# Editing an antibody Fv against a Planctomycetota plasmid stabilization system protein

The target is a plasmid stabilization system protein from Planctomycetota: MLQPIFTGPARRDLGAIWKHIAADSAEAADRFVDEVDRRIHLLCAQPTQGERDHRVGGCRRVLIGRYLLFYEQAGRELRILRLYHSARRIEKMRLRPDDSP

The starting heavy chain (HC) and light chain (LC), each numbered sequentially: VH: EVQLQESGPSLVKPSQTLSLTCSVTGDSVENHKWSWIRKFPGNKLEYMGYINFVGHAVYHPSLKSRISITRDTSKNQYYLQLNSVTTEDTATYYCARDGSNYWGQGTSVTVSS VL: DIVLTQSPATLSVTPGDSVSLSCRASQSVSSFLHWYQQKSHESPRLLIKYASTRASGIPSRFSGSGSGTDFTLSINSVETEDFGMYFCQQSNNRSSTFGGGTKLEIK

The two are predicted to dock like this:
């Protein structure tokens, strides 16, 4: 099984999402994070499960609730790149710190 | 590698406060959920509660009035405080990264006069 | 609280037997049901996560099935190191709970 690694941006995304949901329900916020963790566990066992994202080679995405989780495999790691509301325009999103050379 | 180690007293008198520390190496307490679980005589397990990655704690309802789980991110530790203990709190206490194989070895706590 | 009822309480078997351990939840836990093994003098060991996914390093003789309220841990051809306690745990809600355990012992 691959080892999951959150990038700095992905941690910040998850924290912001938690706070957004928790404004209405801390229980619902915890349930969302638990579902994210469950899906990452499945991806670590089968990383090709997500849809390819053509902007970055090797990058894939899965839908979790209302959010897209973007990830890639790097050696023995499954790297979580971003979590992004599915209604936003993804062509404007940065997946990595160095996407804007 | 991730390692967890419980520390604290092995004997506590009734009505006192039990305080335990979990020291974490190889990971940050700002990641994941970090839980306390205890095993009673008779091989029964109780999930006591957790502290999540943003520092929000959740407790078993039967303990809610007397339990506190906190963390210190600068020391990479998290803590259990259980107030007003009775002999029924005698157990082996474990800290764990929730939902994983990363557990401490457990620390035996006896509540007795 | 979600109550997890494990059965049987004790299961006596000969090495080589295949066995099934039951965990029944008082209300749906979806797939948020996990299985642990605990041997004497050891911390619990995660066997199965999310009802059916083996944890890293767990032998293929362990498998899990079920969803909602009825869950099964199966051990195909029990080995001598498999004797000990088995617990189910649900994490469907903030208030996680364990089952009462099943003791697997040599006949």
């Amino acid at each position: 099984m691959l080892q999951p690694i959150f990038t700095g941006p992905a941690r910040r995304d998850l924290g912001a999402i938690w706070k957004h949901i928790a404004a209405d329900s801390a229980e619902a916020a915890d349930r969302f994070v638990d579902e994210v963790d469950r899906r990452i566990h499945l991806l670590c066992a089968q990383p090709t499960q997500g849809e390819r994202d053509h902007r970055v080679g090797g990058c894939r995405r899965v839908l979790i609730g209302r959010y897209l989780l973007f990830y890639e495999q790097a050696g023995r790691e499954l790297r979580i790149l971003r979590l992004y509301h599915s209604a936003r325009r993804i062509e404007k999103m940065r997946l990595r710190p160095d996407d804007s050379p | 590698e991730v390692q967890l180690q419980e520390s604290g007293p092995s004997l506590v008198k009734p009505s006192q406060t039990l305080s335990l520390t979990c020291s974490v190496t190889g990971d940050s307490v700002e990641n994941h959920k970090w839980s306390w679980i205890r095993k009673f005589p008779g091989n029964k397990l109780e999930y006591m509660g957790y502290i999540n990655f943003v520092g929000h704690a959740v407790y078993h309802p039967s303990l809610k009035s007397r339990i506190s789980i906190t963390r210190d991110t600068s020391k990479n530790q998290y803590y259990l405080q259980l107030n007003s203990v009775t002999t029924e709190d005698t157990a082996t206490y474990y800290c764990a990264r929730d939902g994983s194989n990363y557990w401490g070895q457990g620390t035996s706590v006896t509540v007795s006069s | 609280d979600i109550v997890l009822t494990q059965s049987p309480a004790t299961l006596s078997v000969t090495p080589g037997d295949s066995v099934s351990l039951s965990c029944r939840a008082s209300q749906s836990v979806s797939s948020f049901l996990h299985w642990y093994q605990q041997k004497s003098h050891e911390s619990p060991r995660l066997l199965i996560k999310y009802a059916s996914t083996r944890a890293s390093g767990i032998p293929s003789r362990f498998s899990g099935s079920g969803s909602g309220t009825d869950f099964t841990l199966s051990i195909n051809s029990v080995e001598t190191e498999d004797f000990g306690m088995y617990f189910c745990q649900q994490s469907n809600n903030r208030s996680s709970t364990f089952g009462g355990g099943t003791k697997l012992e040599i006949k």

All structures and outcomes here are computed predictions, and none is an experimental measurement.

## Round 1: LC Y50I + LC N93R

This pair scores below the starting design. LC Y50 lies against target R38 and H41, whereas isoleucine touches target L42 in a shifted pose. LC position 93 makes no lasting contact either way. Losing the ring may be the cost, but the edits are not separated, and both are dropped.

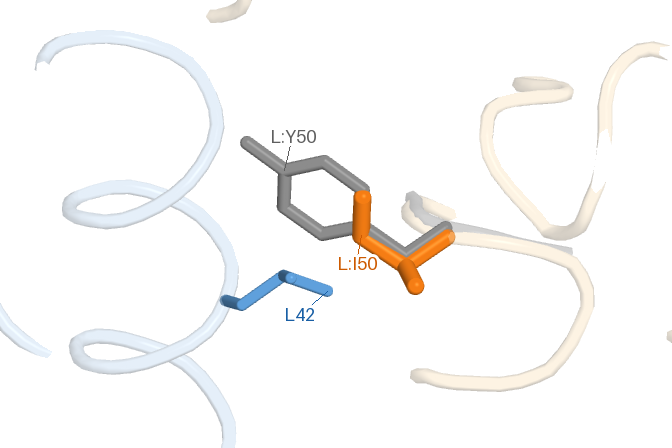
LC Y50I near target L42, with the old binder overlaid on the new pose (old side chain gray, new orange, target residues blue). Only one of the repeated predictions is pictured each time, with dashes for its possible hydrogen bonds; only those that persist from model to model count as bonds in the text.

## Round 2: HC K33Y + HC V54F

Computed binding goes down sharply. Tyrosine cannot keep the salt bridge from HC K33 to target D34, and phenylalanine adds bulk where HC V54 meets target W18. Either could hurt, but the complex cannot be modelled reliably enough to tell.

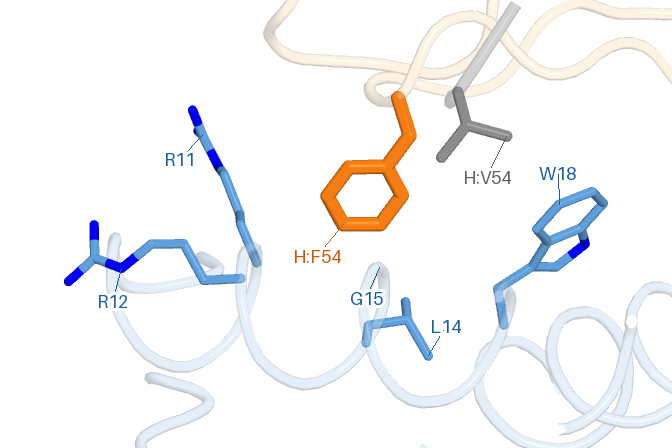
HC V54F with target R11, R12, L14, G15 and W18.

## Round 3: HC V54I + LC T53N

The modelled interaction gets much weaker. HC I54 keeps target W18 and adds G15, while LC position 53 trades target H41 for M1. The binder shifts, pulling HC F53 off target G15 and W18 and breaking the hydrogen bond from HC Y50 to target D30.

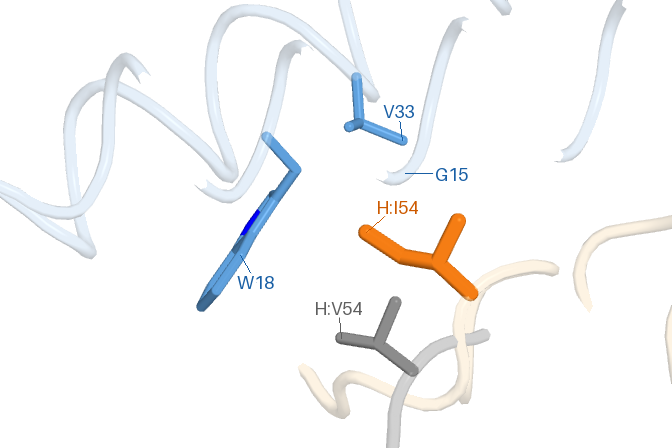
HC V54I with target G15, W18 and V33.

## Round 4: HC F53Y + HC H56R + HC V58I + HC G99L

These edits are predicted to be beneficial, and all four enter the working design. The pose moves: HC Y53 keeps target L14 and V33, exchanges G15 and W18 for F6 and D37, and hydrogen-bonds to D37. HC R56 stays against target W18 and adds a salt bridge to D30.

HC I58 and HC L99 only graze target D30 and H41, respectively. Pairing with the target's acids plausibly helps, though no single edit can claim the gain.

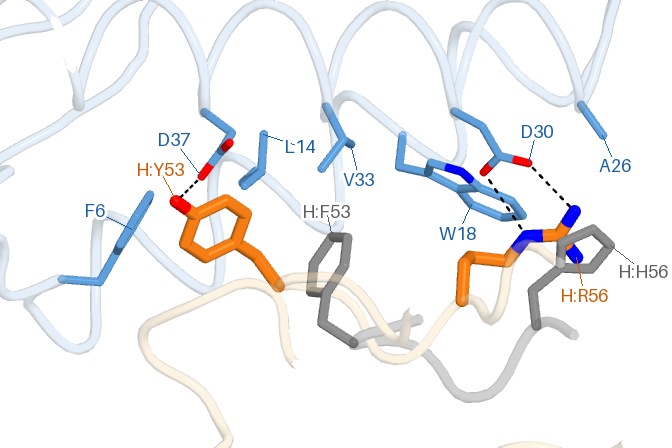
HC F53Y + HC H56R with target F6, L14, W18, D30, V33 and D37.

## Round 5: LC F32Y

Computed binding goes up, and the edit is carried forward. Both rings rest against target R38, and HC Y102 loses a hydrogen bond to target Q3, so the contacts do not explain the gain. A hydroxyl may simply suit these charged surroundings.

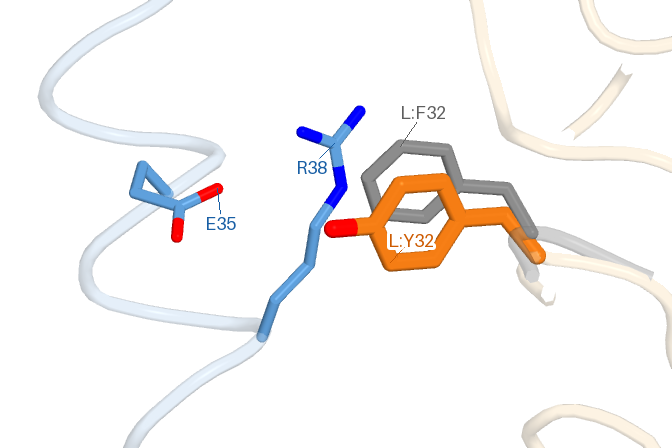
LC F32Y with target E35 and R38.

## Round 6: HC V54I

Alone, this edit is predicted to be neutral, so valine stays. Isoleucine keeps target L14 and W18 and reaches G15, but HC Y53 loses target V33. The extra carbon appears to trade one contact for another.

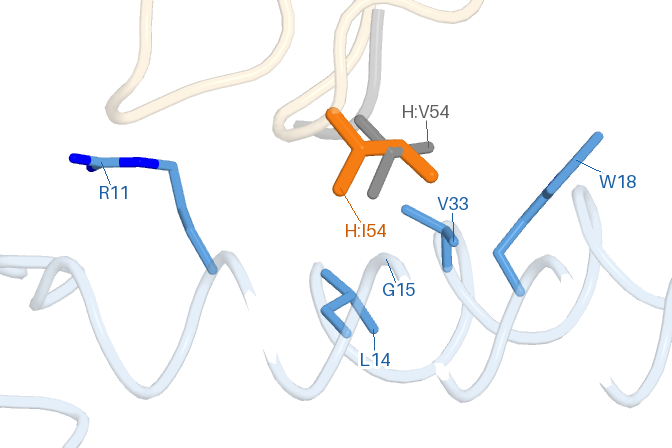
HC V54I with target R11, L14, G15, W18 and V33.

## Round 7: LC N92D

The variant scores level with the working design and is not kept. Neither side chain consistently touches the target, which probably leaves the new charge with little to do.

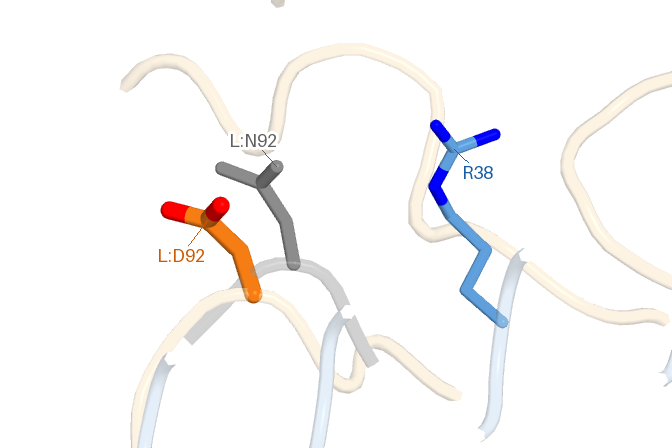
LC N92D with target R38.

## Round 8: HC N52F

This edit is predicted to be strongly deleterious. HC N52 sits against target V33, and no reliable pose emerges with phenylalanine. The site may lack room for a ring, or may need the polar amide.

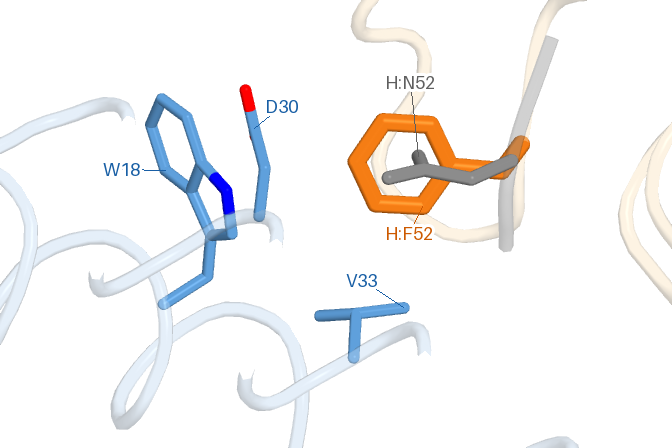
HC N52F with target W18, D30 and V33.

## Round 9: HC Y50N + HC I58N + LC K49D + LC T53Y

The combination scores far below the working design. The asparagines give up HC Y50's hydrogen bond to target D34 and HC I58's contact with target D30. LC position 49 loses its hydrogen bond to target H41 and touches M1 instead. LC Y53 settles against target A45 and Q46, which apparently cannot compensate.

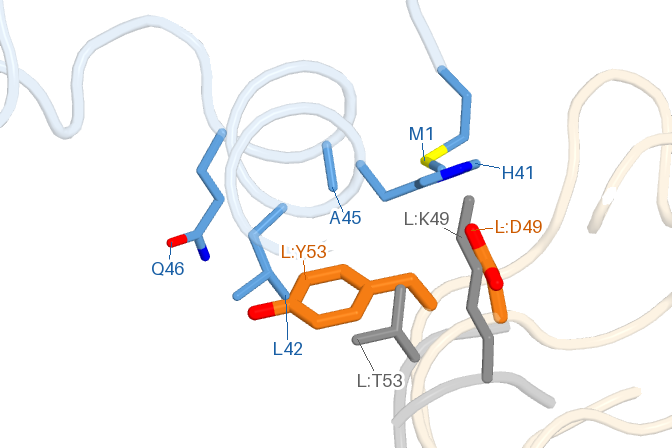
LC K49D + LC T53Y with target M1, H41, L42, A45 and Q46.

## Round 10: HC N31K + LC Y32F

Computed binding goes down steeply. HC N31 hydrogen-bonds to target R11, whereas lysine merely lies against it, bringing like charges together. LC F32 still meets target R38 but undoes round 5. The pose shifts and HC K33 loses its salt bridge to target D34. Both edits may contribute.

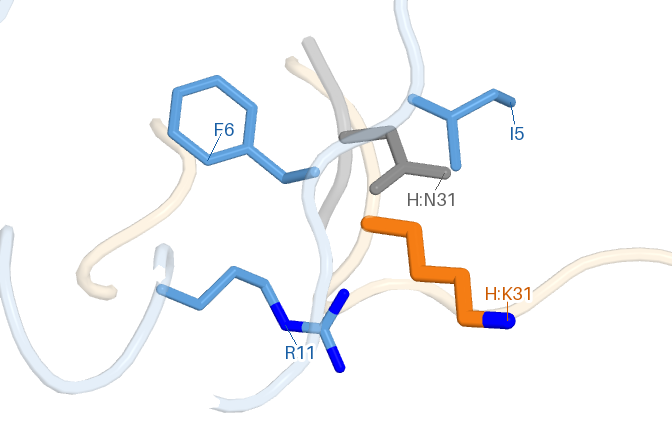
HC N31K with target I5, F6 and R11.

## Round 11: HC N31D

The modelled interaction is essentially unchanged, and asparagine stays. Aspartate replaces the hydrogen bond to target R11 with a salt bridge and also bonds to the target F6 backbone. The cost of stripping water from a charge may offset these attractive contacts.

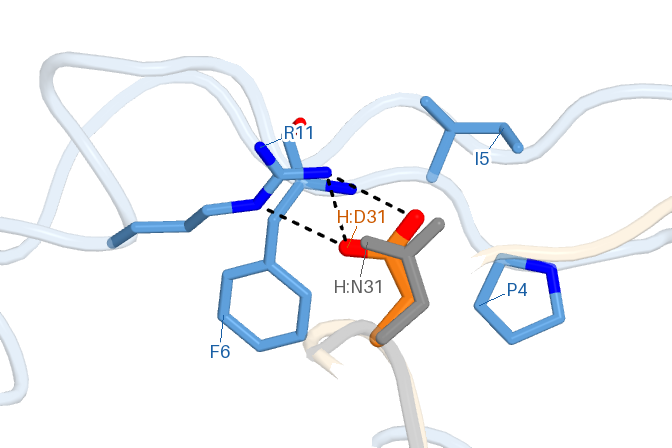
HC N31D with target P4, I5, F6 and R11.

## Round 12: HC S28Q + HC Y50R + HC R56A + LC R94N

Together these make the modelled interaction much weaker. The salt bridges from HC R56 and LC R94 to target D30 both vanish, as does HC S28's faint contact with target R11. HC R50 pairs with target D34, but in the shifted pose HC E30 loses target R11. The lost charge pairs are a likely cause.

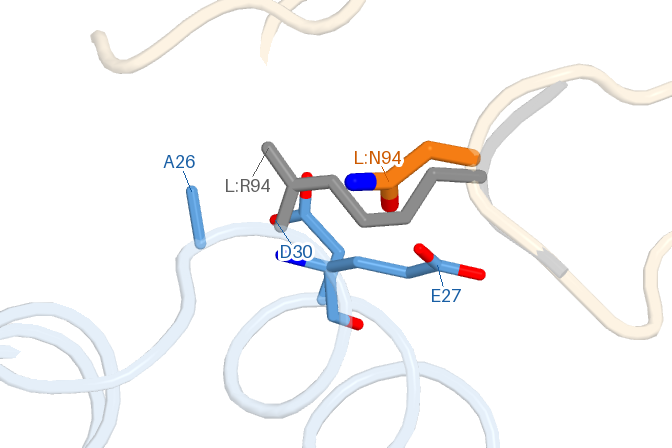
LC R94N with target A26, E27 and D30, the old binder overlaid on the new pose.

## Round 13: LC Y32Q

Computed binding holds steady, and tyrosine is retained. Glutamine also lies along target R38, while HC L99 and LC Y50 gain contacts with target H41 and L42, respectively. Since glutamine matches tyrosine and phenylalanine scores lower, a polar tip may matter more than a ring.

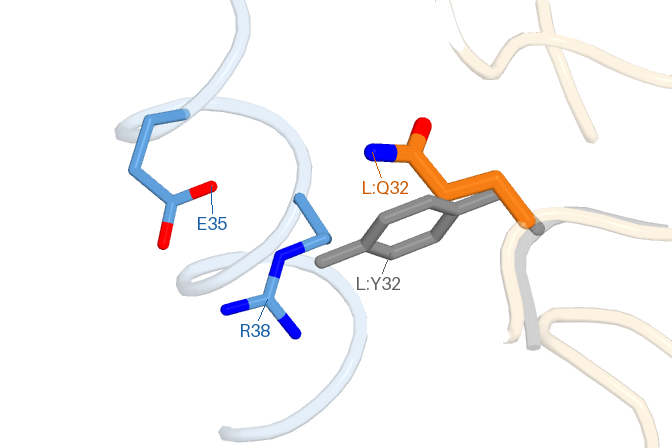
LC Y32Q with target E35 and R38.

## Round 14: LC S56H

The edit is predicted to be neutral and is left out. Histidine keeps serine's contact with target M1 and bonds to its backbone, and HC Y102 regains target Q3. Chain ends are often mobile, so bonds there may be worth little.

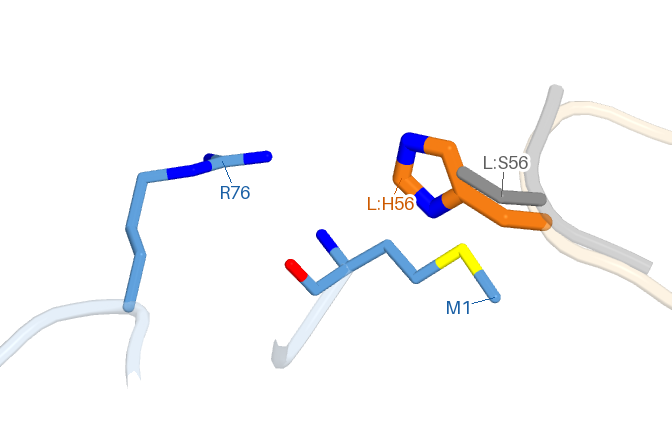
LC S56H with target M1 and R76.

## Round 15: HC S28G + HC Y50L

This pair scores far below the working design. Glycine gives up only a glancing contact with target R11, but leucine loses both the packing and the hydrogen bond of HC Y50 with target D34. That looks the larger loss, although glycine could also loosen its loop.

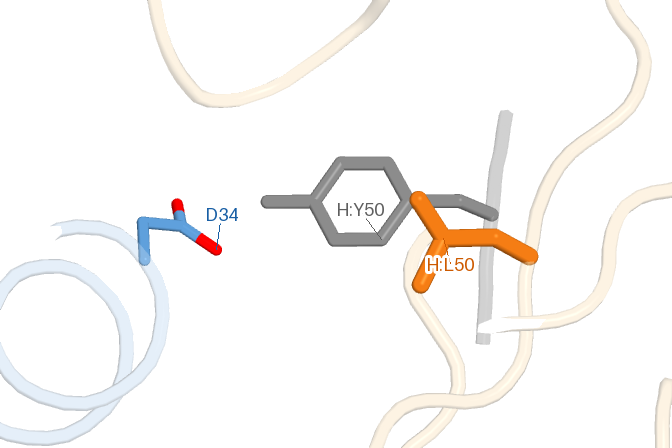
HC Y50L with target D34.

## Round 16: HC E30T + HC R97Y + LC K49V + LC Y50W

Computed binding goes down. LC W50 keeps tyrosine's contacts with target R38 and H41. However, three polar links disappear: HC E30 to target R11, HC R97 to target Q3, and LC K49 to target H41. Their individual costs are unknown.

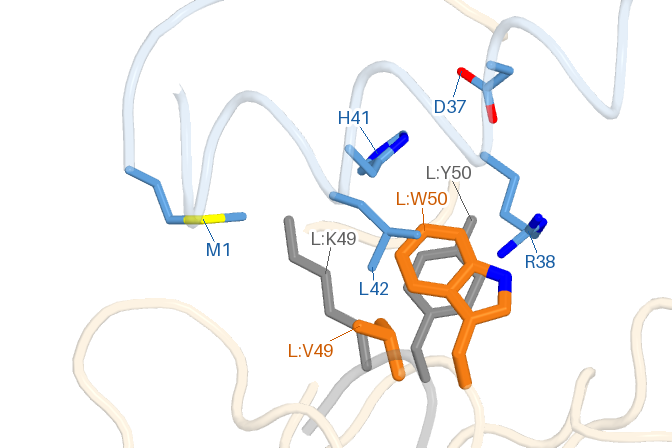
LC Y50W + LC K49V with target M1, D37, R38, H41 and L42.

## Round 17: HC S28N + LC K49Y

The modelled interaction gets stronger, and both edits are kept. LC K49, a framework residue, hydrogen-bonds to target H41; tyrosine rests against that histidine and bonds to its backbone. HC L99 also gains packing and a hydrogen bond there, while LC Y50 lets go of it. HC N28 has no persistent contact, so LC Y49 is the likelier contributor, though it is not tested alone.

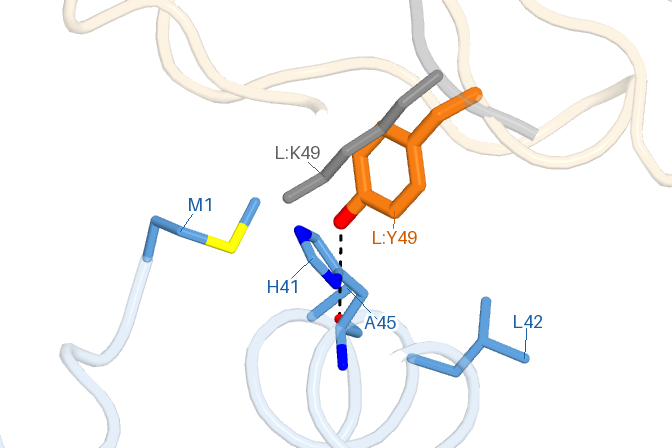
LC K49Y with target M1, H41, L42 and A45.

## The final design

The best design combines HC S28N + HC F53Y + HC H56R + HC V58I + HC G99L + LC F32Y + LC K49Y. It scores far above the start, and its interface is predicted with confidence.

Its sequence: VH: EVQLQESGPSLVKPSQTLSLTCSVTGDNVENHKWSWIRKFPGNKLEYMGYINYVGRAIYHPSLKSRISITRDTSKNQYYLQLNSVTTEDTATYYCARDLSNYWGQGTSVTVSS VL: DIVLTQSPATLSVTPGDSVSLSCRASQSVSSYLHWYQQKSHESPRLLIYYASTRASGIPSRFSGSGSGTDFTLSINSVETEDFGMYFCQQSNNRSSTFGGGTKLEIK

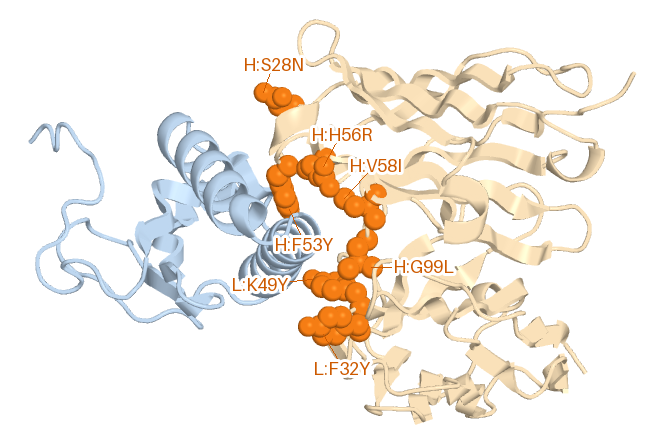
The final complex, with the target pale blue, the binder pale orange and the changed side chains as orange spheres.

## What this target wants from a binder

The predictions favor positive charges and hydrogen-bond donors facing the target's acidic helix: HC R56 and LC R94 at target D30, HC K33 and HC Y50 at target D34, and HC Y53 at target D37. The ring of HC Y53 and a modest aliphatic residue at HC position 54 cover the hydrophobic patch of target F6, L14, W18 and V33.

Target H41 is best served in these models by packing and hydrogen bonds from LC Y49 and HC L99. Target R38 suits tyrosine or glutamine at LC position 32, alongside a ring at LC position 50. Near target R11, the favored designs keep HC E30, with asparagine or aspartate at HC position 31.

The predictions argue against a bulky ring at HC position 52. Combined edits also suggest, less certainly, avoiding replacement of HC Y50 or HC K33, lysine beside target R11, and removal of the arginines at target D30. Extra contacts alone, such as those at the target's N-terminus, need not raise computed binding.